A lone tyrosine supplies the only aromatic ring at our site on the bacterial cell shape determination protein CcmA. Facing it is a 79-residue minibinder.

Target sequence: MTVRNQKKYRTDIVNTVIGEDSTVKGVLHSQRSIRIEGSFEGEVNSQGEVYIGQKSKVKATLIAKHVVVGGEVIGNIEAIKSLHILKTGRVYGDIAGDELKIDEGGVYKGKVNMDIISAKNAYEGSFQLAKK

Starting binder: SPYDLMDFRMIVFDKELSEKEREDFKRDSKEFAKKYGIIVLEIPEGLEFWVKDENFNKLLEFLMKFFPGGAEVEISGNN

Folding the sequences together gives this model.
């Protein structure tokens, strides 16, 4: 029997939620996924997914495996595996990652570098030995 | 309108390119666009591309040829 059990082993478990009427400034680090529905300023670092809700306003550096943007992000995003900008999403700043997807209606403005070897190599333990 | 068939509008700013690089970029972009059914327009800030979702990543890969340090762009979805 070939069983798909990938959802149980993913870091899609959310352990941090910043609600719509909340404002947070600082550094947020989590080994799991983070959902931001309110306002945030600073730095967010997750080993899973960072989800930015439609009404959220974030001024921060975001570092995560996956980043999903439904609201407004001003800052740099290092989405190691994927960045997905939803139809309501607005991203302003520099982005890096393996994959960028923008839904119809989504907006991105900034510098895009498709080759994120340095970020991916750092995650995998490689240093300075970026492979093309 | 042929633009209504496209999923994305992308402005690529060319101010960092030399005059010769801009000429090469324009020429190569027109050839690339013709190959993939992409619409390309010259604008004062650089080039404006209209592209279907299926060709979006191909366009980004093409741009890295001219902007190895990253391409400065503005991208919006065509609802």
């Amino acid at each position: 029997m070939t069983v798909r059990n990938q959802k149980k082993y993913r870091t899609d478990i959310v352990n941090t939620v910043i609600g719509e009427d909340s404002t947070v400034k600082g550094v947020l680090h989590s080994q799991r996924s983070i959902r931001i529905e309110g306002s945030f300023e600073g730095e967010v670092n997750s080993q899973g997914e960072v989800y930015i809700g439609q009404k959220s306003k974030v001024k921060a550096t975001l570092i995560a495996k996956h980043v999903v943007v439904g609201g407004e992000v001003i800052g740099n995003i290092e989405a190691i595996k994927s960045l997905h900008i939803l139809k309501t999403g607005r991203v302003y700043g520099d982005i890096a990652g393996d994959e960028l997807k923008i839904d119809e209606g989504g907006v991105y403005k900034g510098k895009v570098n498709m080759d994120i070897i340095s970020a991916k190599n750092a995650y995998e333990g490689s240093f300075q030995l970026a492979k093309k | 309108s042929p633009y209504d068939l496209m999923d994305f509008r992308m402005i690529v700013f060319d101010k960092e390119l030399s005059e010769k690089e801009r000429e090469d970029f324009k020429r190569d972009s027109k050839e690339f666009a013709k190959k993939y059914g992409i619409i390309v327009l010259e604008i004062p800030e650089g080039l404006e591309f209209w592209v279907k979702d299926e060709n979006f990543n191909k366009l980004l890969e093409f741009l890295m040829k001219f902007f190895p340090g990253g391409a400065e762009v503005e991208i919006s979805g065509n609802n």

Every structure and binding outcome here is computed, and none is measured.

The binder's fourth strand pairs with the target backbone through Ala71, Val73, Ile75 and Gly77, placing Val73 and Ile75 against that tyrosine, Tyr108. Its second helix sets Phe56 on target Leu100, and Leu60 and Met64 on target Met114. From its first strand, Phe8 reaches target Ile102. Each trial alters the best binder so far, the parent sequence.

## Trial 1: G77A

Q: Where does G77A land relative to the parent sequence?

A: On par in predicted binding. Alanine trades glycine's backbone hydrogen bond to target Gly106 for packing against Ile102, perhaps an even exchange. Gly77 stays.

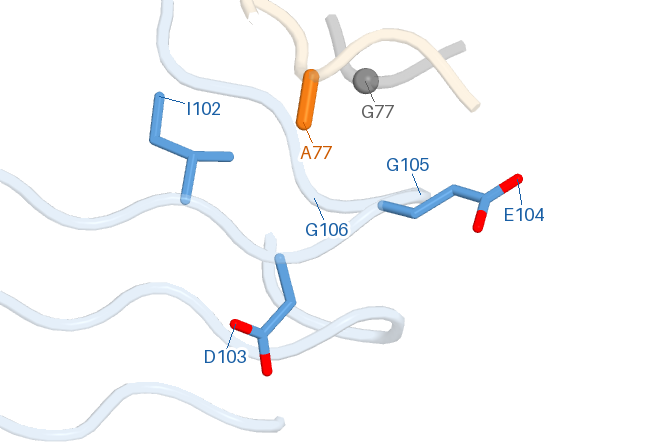
G77A beside target Ile102 and Gly106, with the old side chain gray, the new one orange and target residues blue. Only one of the repeated predictions is pictured each time, with dashes for its possible hydrogen bonds; the text counts only contacts that most of the models share.

## Trial 2: V73Y

Q: Where does V73Y stand against the parent sequence?

A: Far behind, by prediction. Val73 rests on target Tyr108 and Val112 and pairs with the Gly110 backbone. Tyrosine yields no reliable bound arrangement, suggesting that its ring cannot fit where the strands meet.

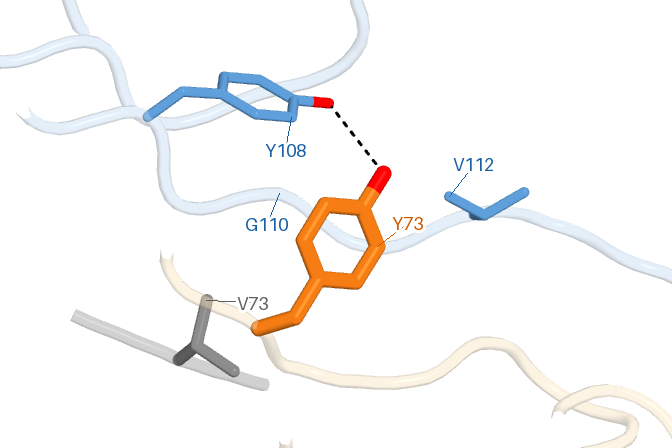
V73Y with target Tyr108, Gly110 and Val112.

## Trial 3: M64W+A71W

Q: Does M64W+A71W damage the interface?

A: Yes, predicted binding suffers greatly. Met64 lies against target Asn113 and Met114, while Ala71 bonds to the Val112 backbone. With two tryptophans, the binder cannot be placed confidently. Crowding is plausible, though neither swap can be blamed alone.

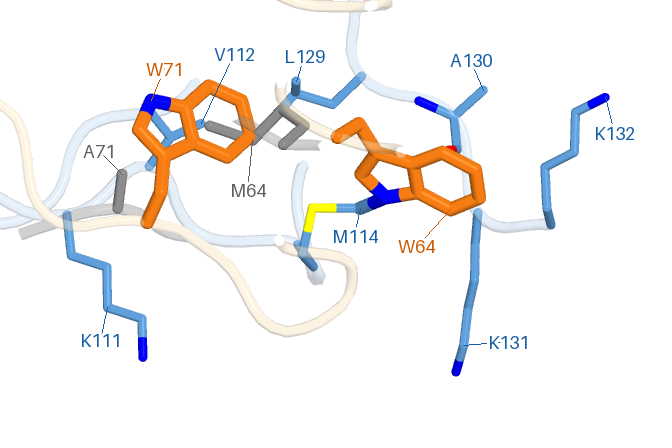
M64W+A71W with target Lys111, Val112 and Met114.

## Trial 4: F8Y

Q: Would you expect F8Y to improve, impair or maintain binding?

A: It is predicted to improve it. The ring still meets target Ile102, and tyrosine adds a hydrogen bond to that residue's backbone. The hydroxyl probably anchors an otherwise greasy contact. Tyr8 is carried forward.

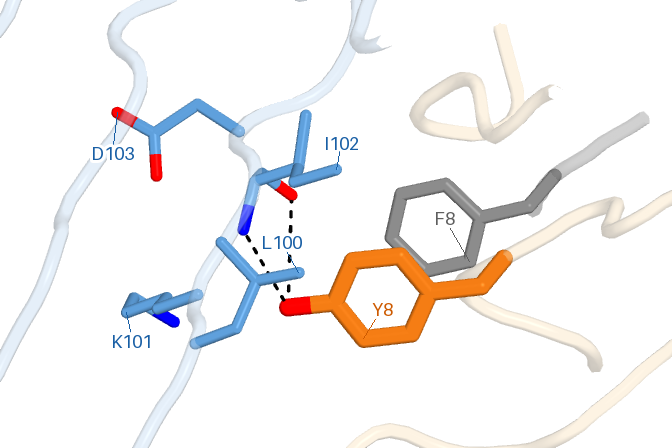
F8Y with target Leu100 through Asp103.

## Trial 5: E72D+N78I

Q: Is E72D+N78I predicted to be the better binder?

A: Yes, predicted better. The shorter acid at strand position 72 still only grazes target Gly110 and Lys111, and loop position 78, now hydrophobic, still only brushes target Glu104. These contacts do not explain the gain. Both swaps join the parent sequence.

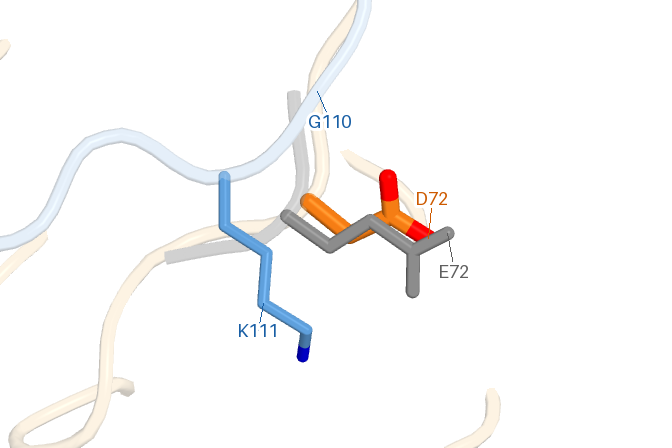
E72D with target Gly110 and Lys111.

## Trial 6: F56Y

Q: Where does F56Y land relative to the parent sequence?

A: Far below it in modelled binding. Phe56 packs against target Leu100, which tyrosine scarcely meets. Binder Asp53 also loses its salt bridge to target Lys101, and binder Asn57 releases target Glu99 and the Leu100 backbone. A hydroxyl seems unwelcome in this nonpolar contact.

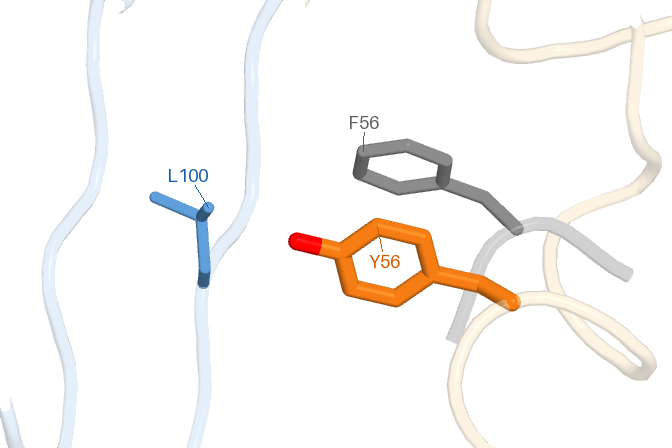
F56Y with target Leu100.

## Trial 7: G77H

Q: Can you tell me where G77H stands?

A: Behind the parent sequence, by prediction. Gly77 now pairs with the backbone of target Gly105 and Gly106. Histidine keeps only the Gly105 bond, adding packing along Ile102 to Glu104 and hydrogen bonds to the Ile102 and Glu104 backbones. Binder Asp53 loses its salt bridge. The new contacts may come at the expense of close strand pairing.

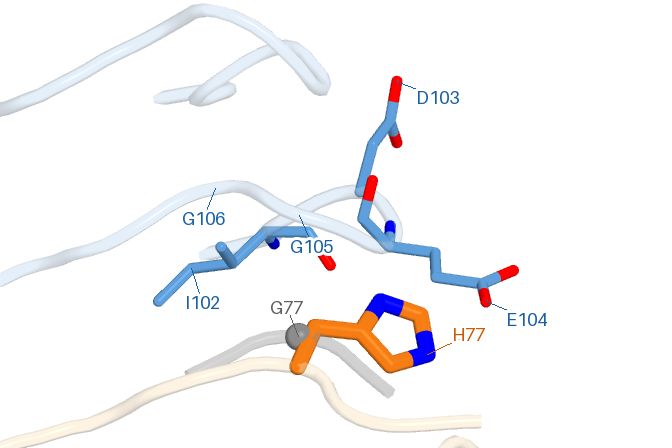
G77H with target Ile102 through Gly106.

## Trial 8: N57H+G77V

Q: Does N57H+G77V harm the interface?

A: Yes, binding is expected to suffer badly. On the helix, histidine preserves asparagine's contacts with target Glu99 and Leu100. Valine leans on target Ile102 through Glu104 but forfeits both of glycine's backbone bonds. The Asp53 salt bridge goes too, and binder Leu60 leaves target Leu100. Branched valine is the likelier cause, though it is not tested alone.

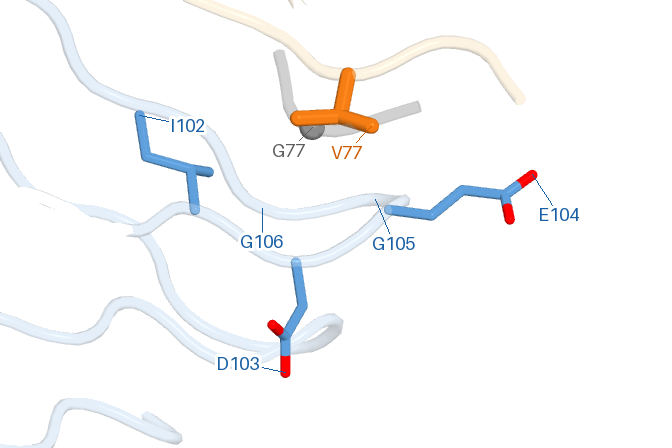
G77V with target Ile102 through Gly106.

## Trial 9: I75Y

Q: Does I75Y improve, impair or maintain binding?

A: It is predicted to impair it severely. Ile75 touches both target Ile102 and Tyr108 while bonding to the latter's backbone. Tyrosine leaves no trustworthy model of the complex. As at position 73, the space probably suits a compact aliphatic group.

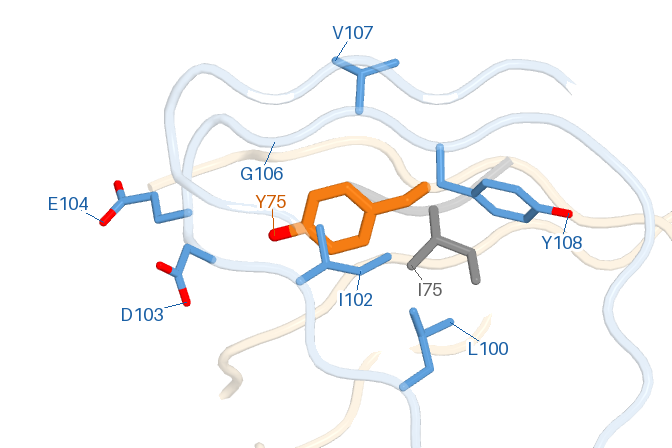
I75Y with target Leu100, Ile102 and Tyr108.

## Trial 10: F56Q

Q: Is F56Q predicted to bind better?

A: No, predicted far worse. Glutamine hardly reaches target Leu100, and binder Asp53 and Asn57 again lose their partners, although Tyr8 gains contact with target Lys101. Both replacements at position 56 add polarity, suggesting that the helix needs a nonpolar anchor here.

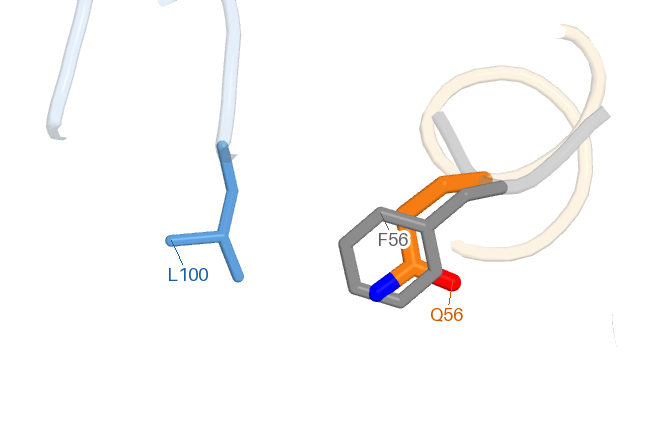
F56Q with target Leu100.

## Trial 11: Y8F

Q: Where does Y8F land against the parent sequence?

A: Far below it in computed binding. Phenylalanine loses both the hydrogen bond and the packing at target Ile102. Binder Asp53, Phe56 and Asn57 shed contacts too, so the hydroxyl may hold this ring in a position that lets the helix settle.

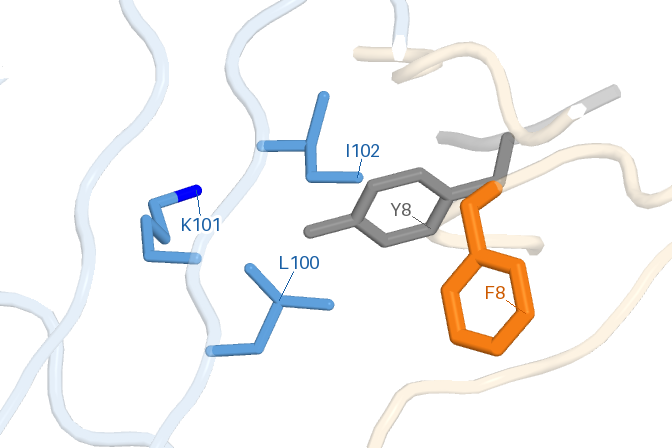
Y8F with target Leu100, Lys101 and Ile102.

## Trial 12: G70D

Q: Where does G70D stand relative to the parent sequence?

A: Far behind in predicted binding. The loop glycine only skims target Lys111 through Asn113, whereas aspartate presses on Lys111 and the binder shifts. Binder Gly69 and Ala71 gain contacts with target Met114, and Leu60 with target Ile117, while Asp53 and Asn57 lose theirs. Glycine's small size or flexibility may permit the original seating.

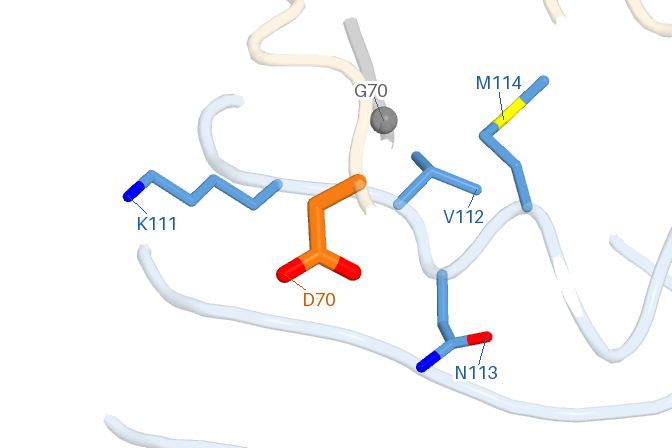
G70D with target Lys111 through Met114.

## Trial 13: S76I

Q: Does S76I damage the interface?

A: No, it is predicted to benefit binding. Either residue makes only glancing contact with target Gly106 and Val107, leaving the gain unexplained. Isoleucine's general preference for strands might steady this one. Ile76 enters the parent sequence.

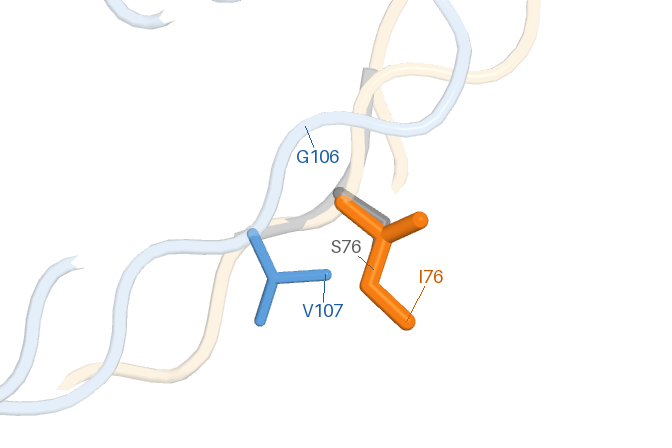
S76I with target Gly106 and Val107.

## Trial 14: M64Q+N79T

Q: Should M64Q+N79T improve, impair or maintain binding?

A: The prediction is a large impairment. Glutamine keeps contact with target Met114 and bonds to its backbone, but gives up Asn113, while binder Leu60 gains target Val112. Terminal position 79 stays at the fringe of target Glu104. Losing methionine's hydrophobic surface may outweigh the new bond, but the swaps are not separated.

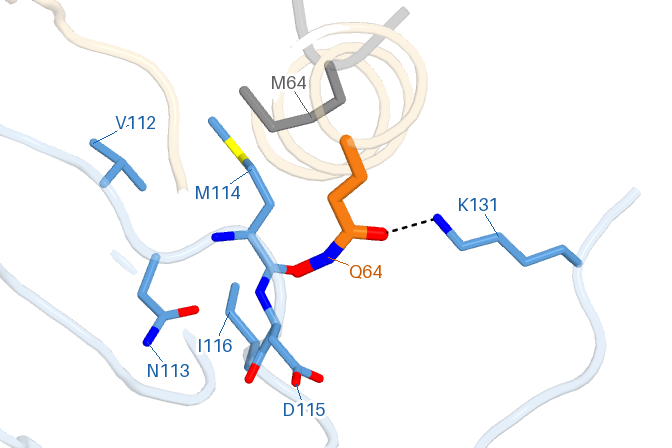
M64Q with target Val112, Asn113 and Met114.

## Trial 15: D53G

Q: Is D53G predicted to be the better binder?

A: No, predicted comparable. Glycine removes the loop's salt bridge to target Lys101 at no evident cost, so losing that bridge probably does not explain the earlier setbacks. The parent sequence keeps Asp53.

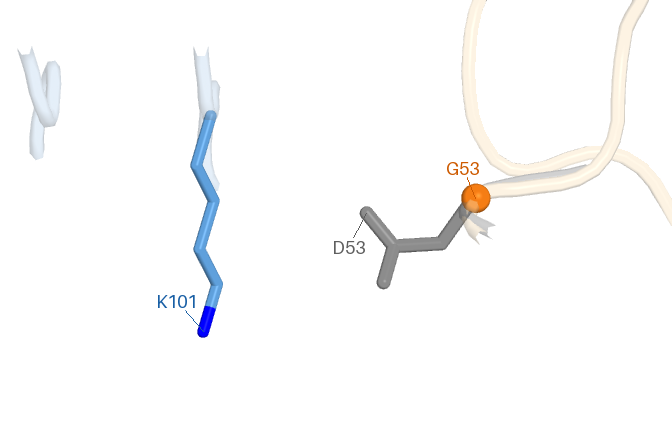
D53G with target Lys101.

## Trial 16: Y8I+I78L

Q: Where does Y8I+I78L land?

A: On par with the parent sequence, by prediction. Ile8 retains packing on target Ile102 without the hydrogen bond, Leu78 brushes target Glu104 and Gly105, and the Asp53 bridge disappears. Staying against Ile102 may matter more than the bond itself, unless Leu78 compensates. Neither swap is kept.

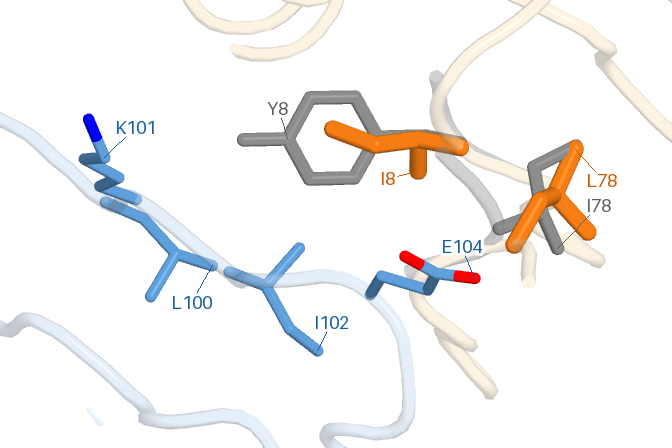
Y8I+I78L with target Leu100, Lys101, Ile102 and Glu104.

## Trial 17: L60V+M64Q

Q: Where does L60V+M64Q stand against the parent sequence?

A: Far behind in modelled binding. Leu60 spans target Leu100 and Met114, but the shorter valine reaches only Met114. Gln64 gives up methionine's packing and merely skirts target Asn113 and Asp115. Binder Asp53 and Asn57 also disengage. Together, the swaps appear to thin the helix's hydrophobic face too much.

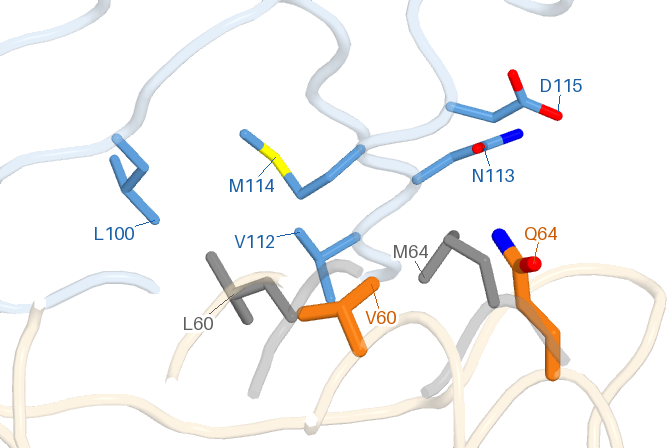
L60V+M64Q with target Leu100, Asn113, Met114 and Asp115.

## Trial 18: Y8E+N57Y

Q: Does Y8E+N57Y harm the interface?

A: Yes, predicted binding suffers greatly. Tyr57 maintains the contacts with target Glu99 and Leu100, but Glu8 abandons target Ile102. Binder Leu60 loses both packing partners, and Asp53 its bridge. A charge plausibly suits Ile102 poorly, though the bulk of Tyr57 may contribute.

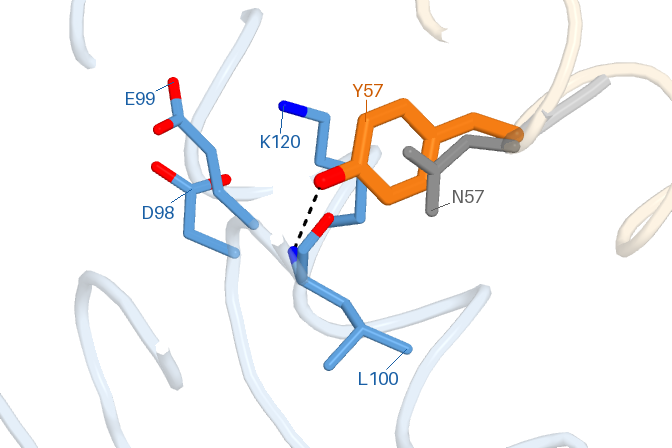
N57Y, with the old binder laid onto the new pose, near target Asp98, Glu99, Leu100 and Lys120.

## What CcmA wants from a binder

The best design carries F8Y+E72D+S76I+N78I and is predicted, with a confidently modelled interface, to bind far better than the start.

Final binder: SPYDLMDYRMIVFDKELSEKEREDFKRDSKEFAKKYGIIVLEIPEGLEFWVKDENFNKLLEFLMKFFPGGADVEIIGIN

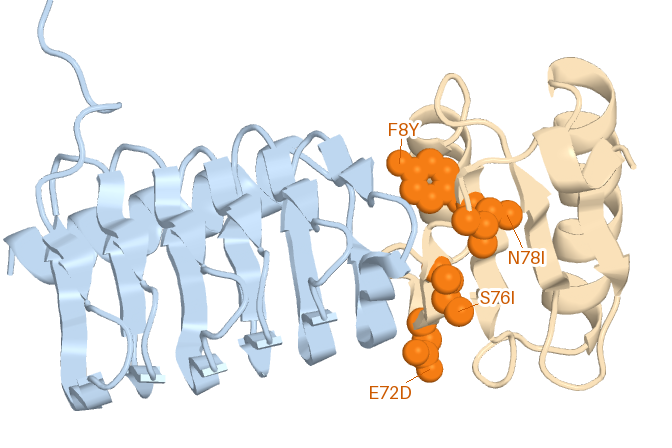
The final complex, with the target pale blue, the binder pale orange and side chains that differ from the start as orange spheres.

The predictions favor a binder strand paired with the target backbone from Gly105 to Val112, with compact Val73 and Ile75 against target Tyr108. They favor isoleucine at 76, glycine at 70 and a tiny residue at 77. Asp72 and Ile78 help as a pair, for reasons the contacts leave open.

On the helix, they favor nonpolar Phe56, Leu60 and Met64 covering target Leu100 and Met114. Binder position 8 should stay against target Ile102, as tyrosine does with an added hydrogen bond, while the Asp53 salt bridge appears optional. They disfavor large rings at 73 and 75, bulk at 77, aspartate at 70 and added polarity on the helix's hydrophobic face, even where a swap brings new contacts.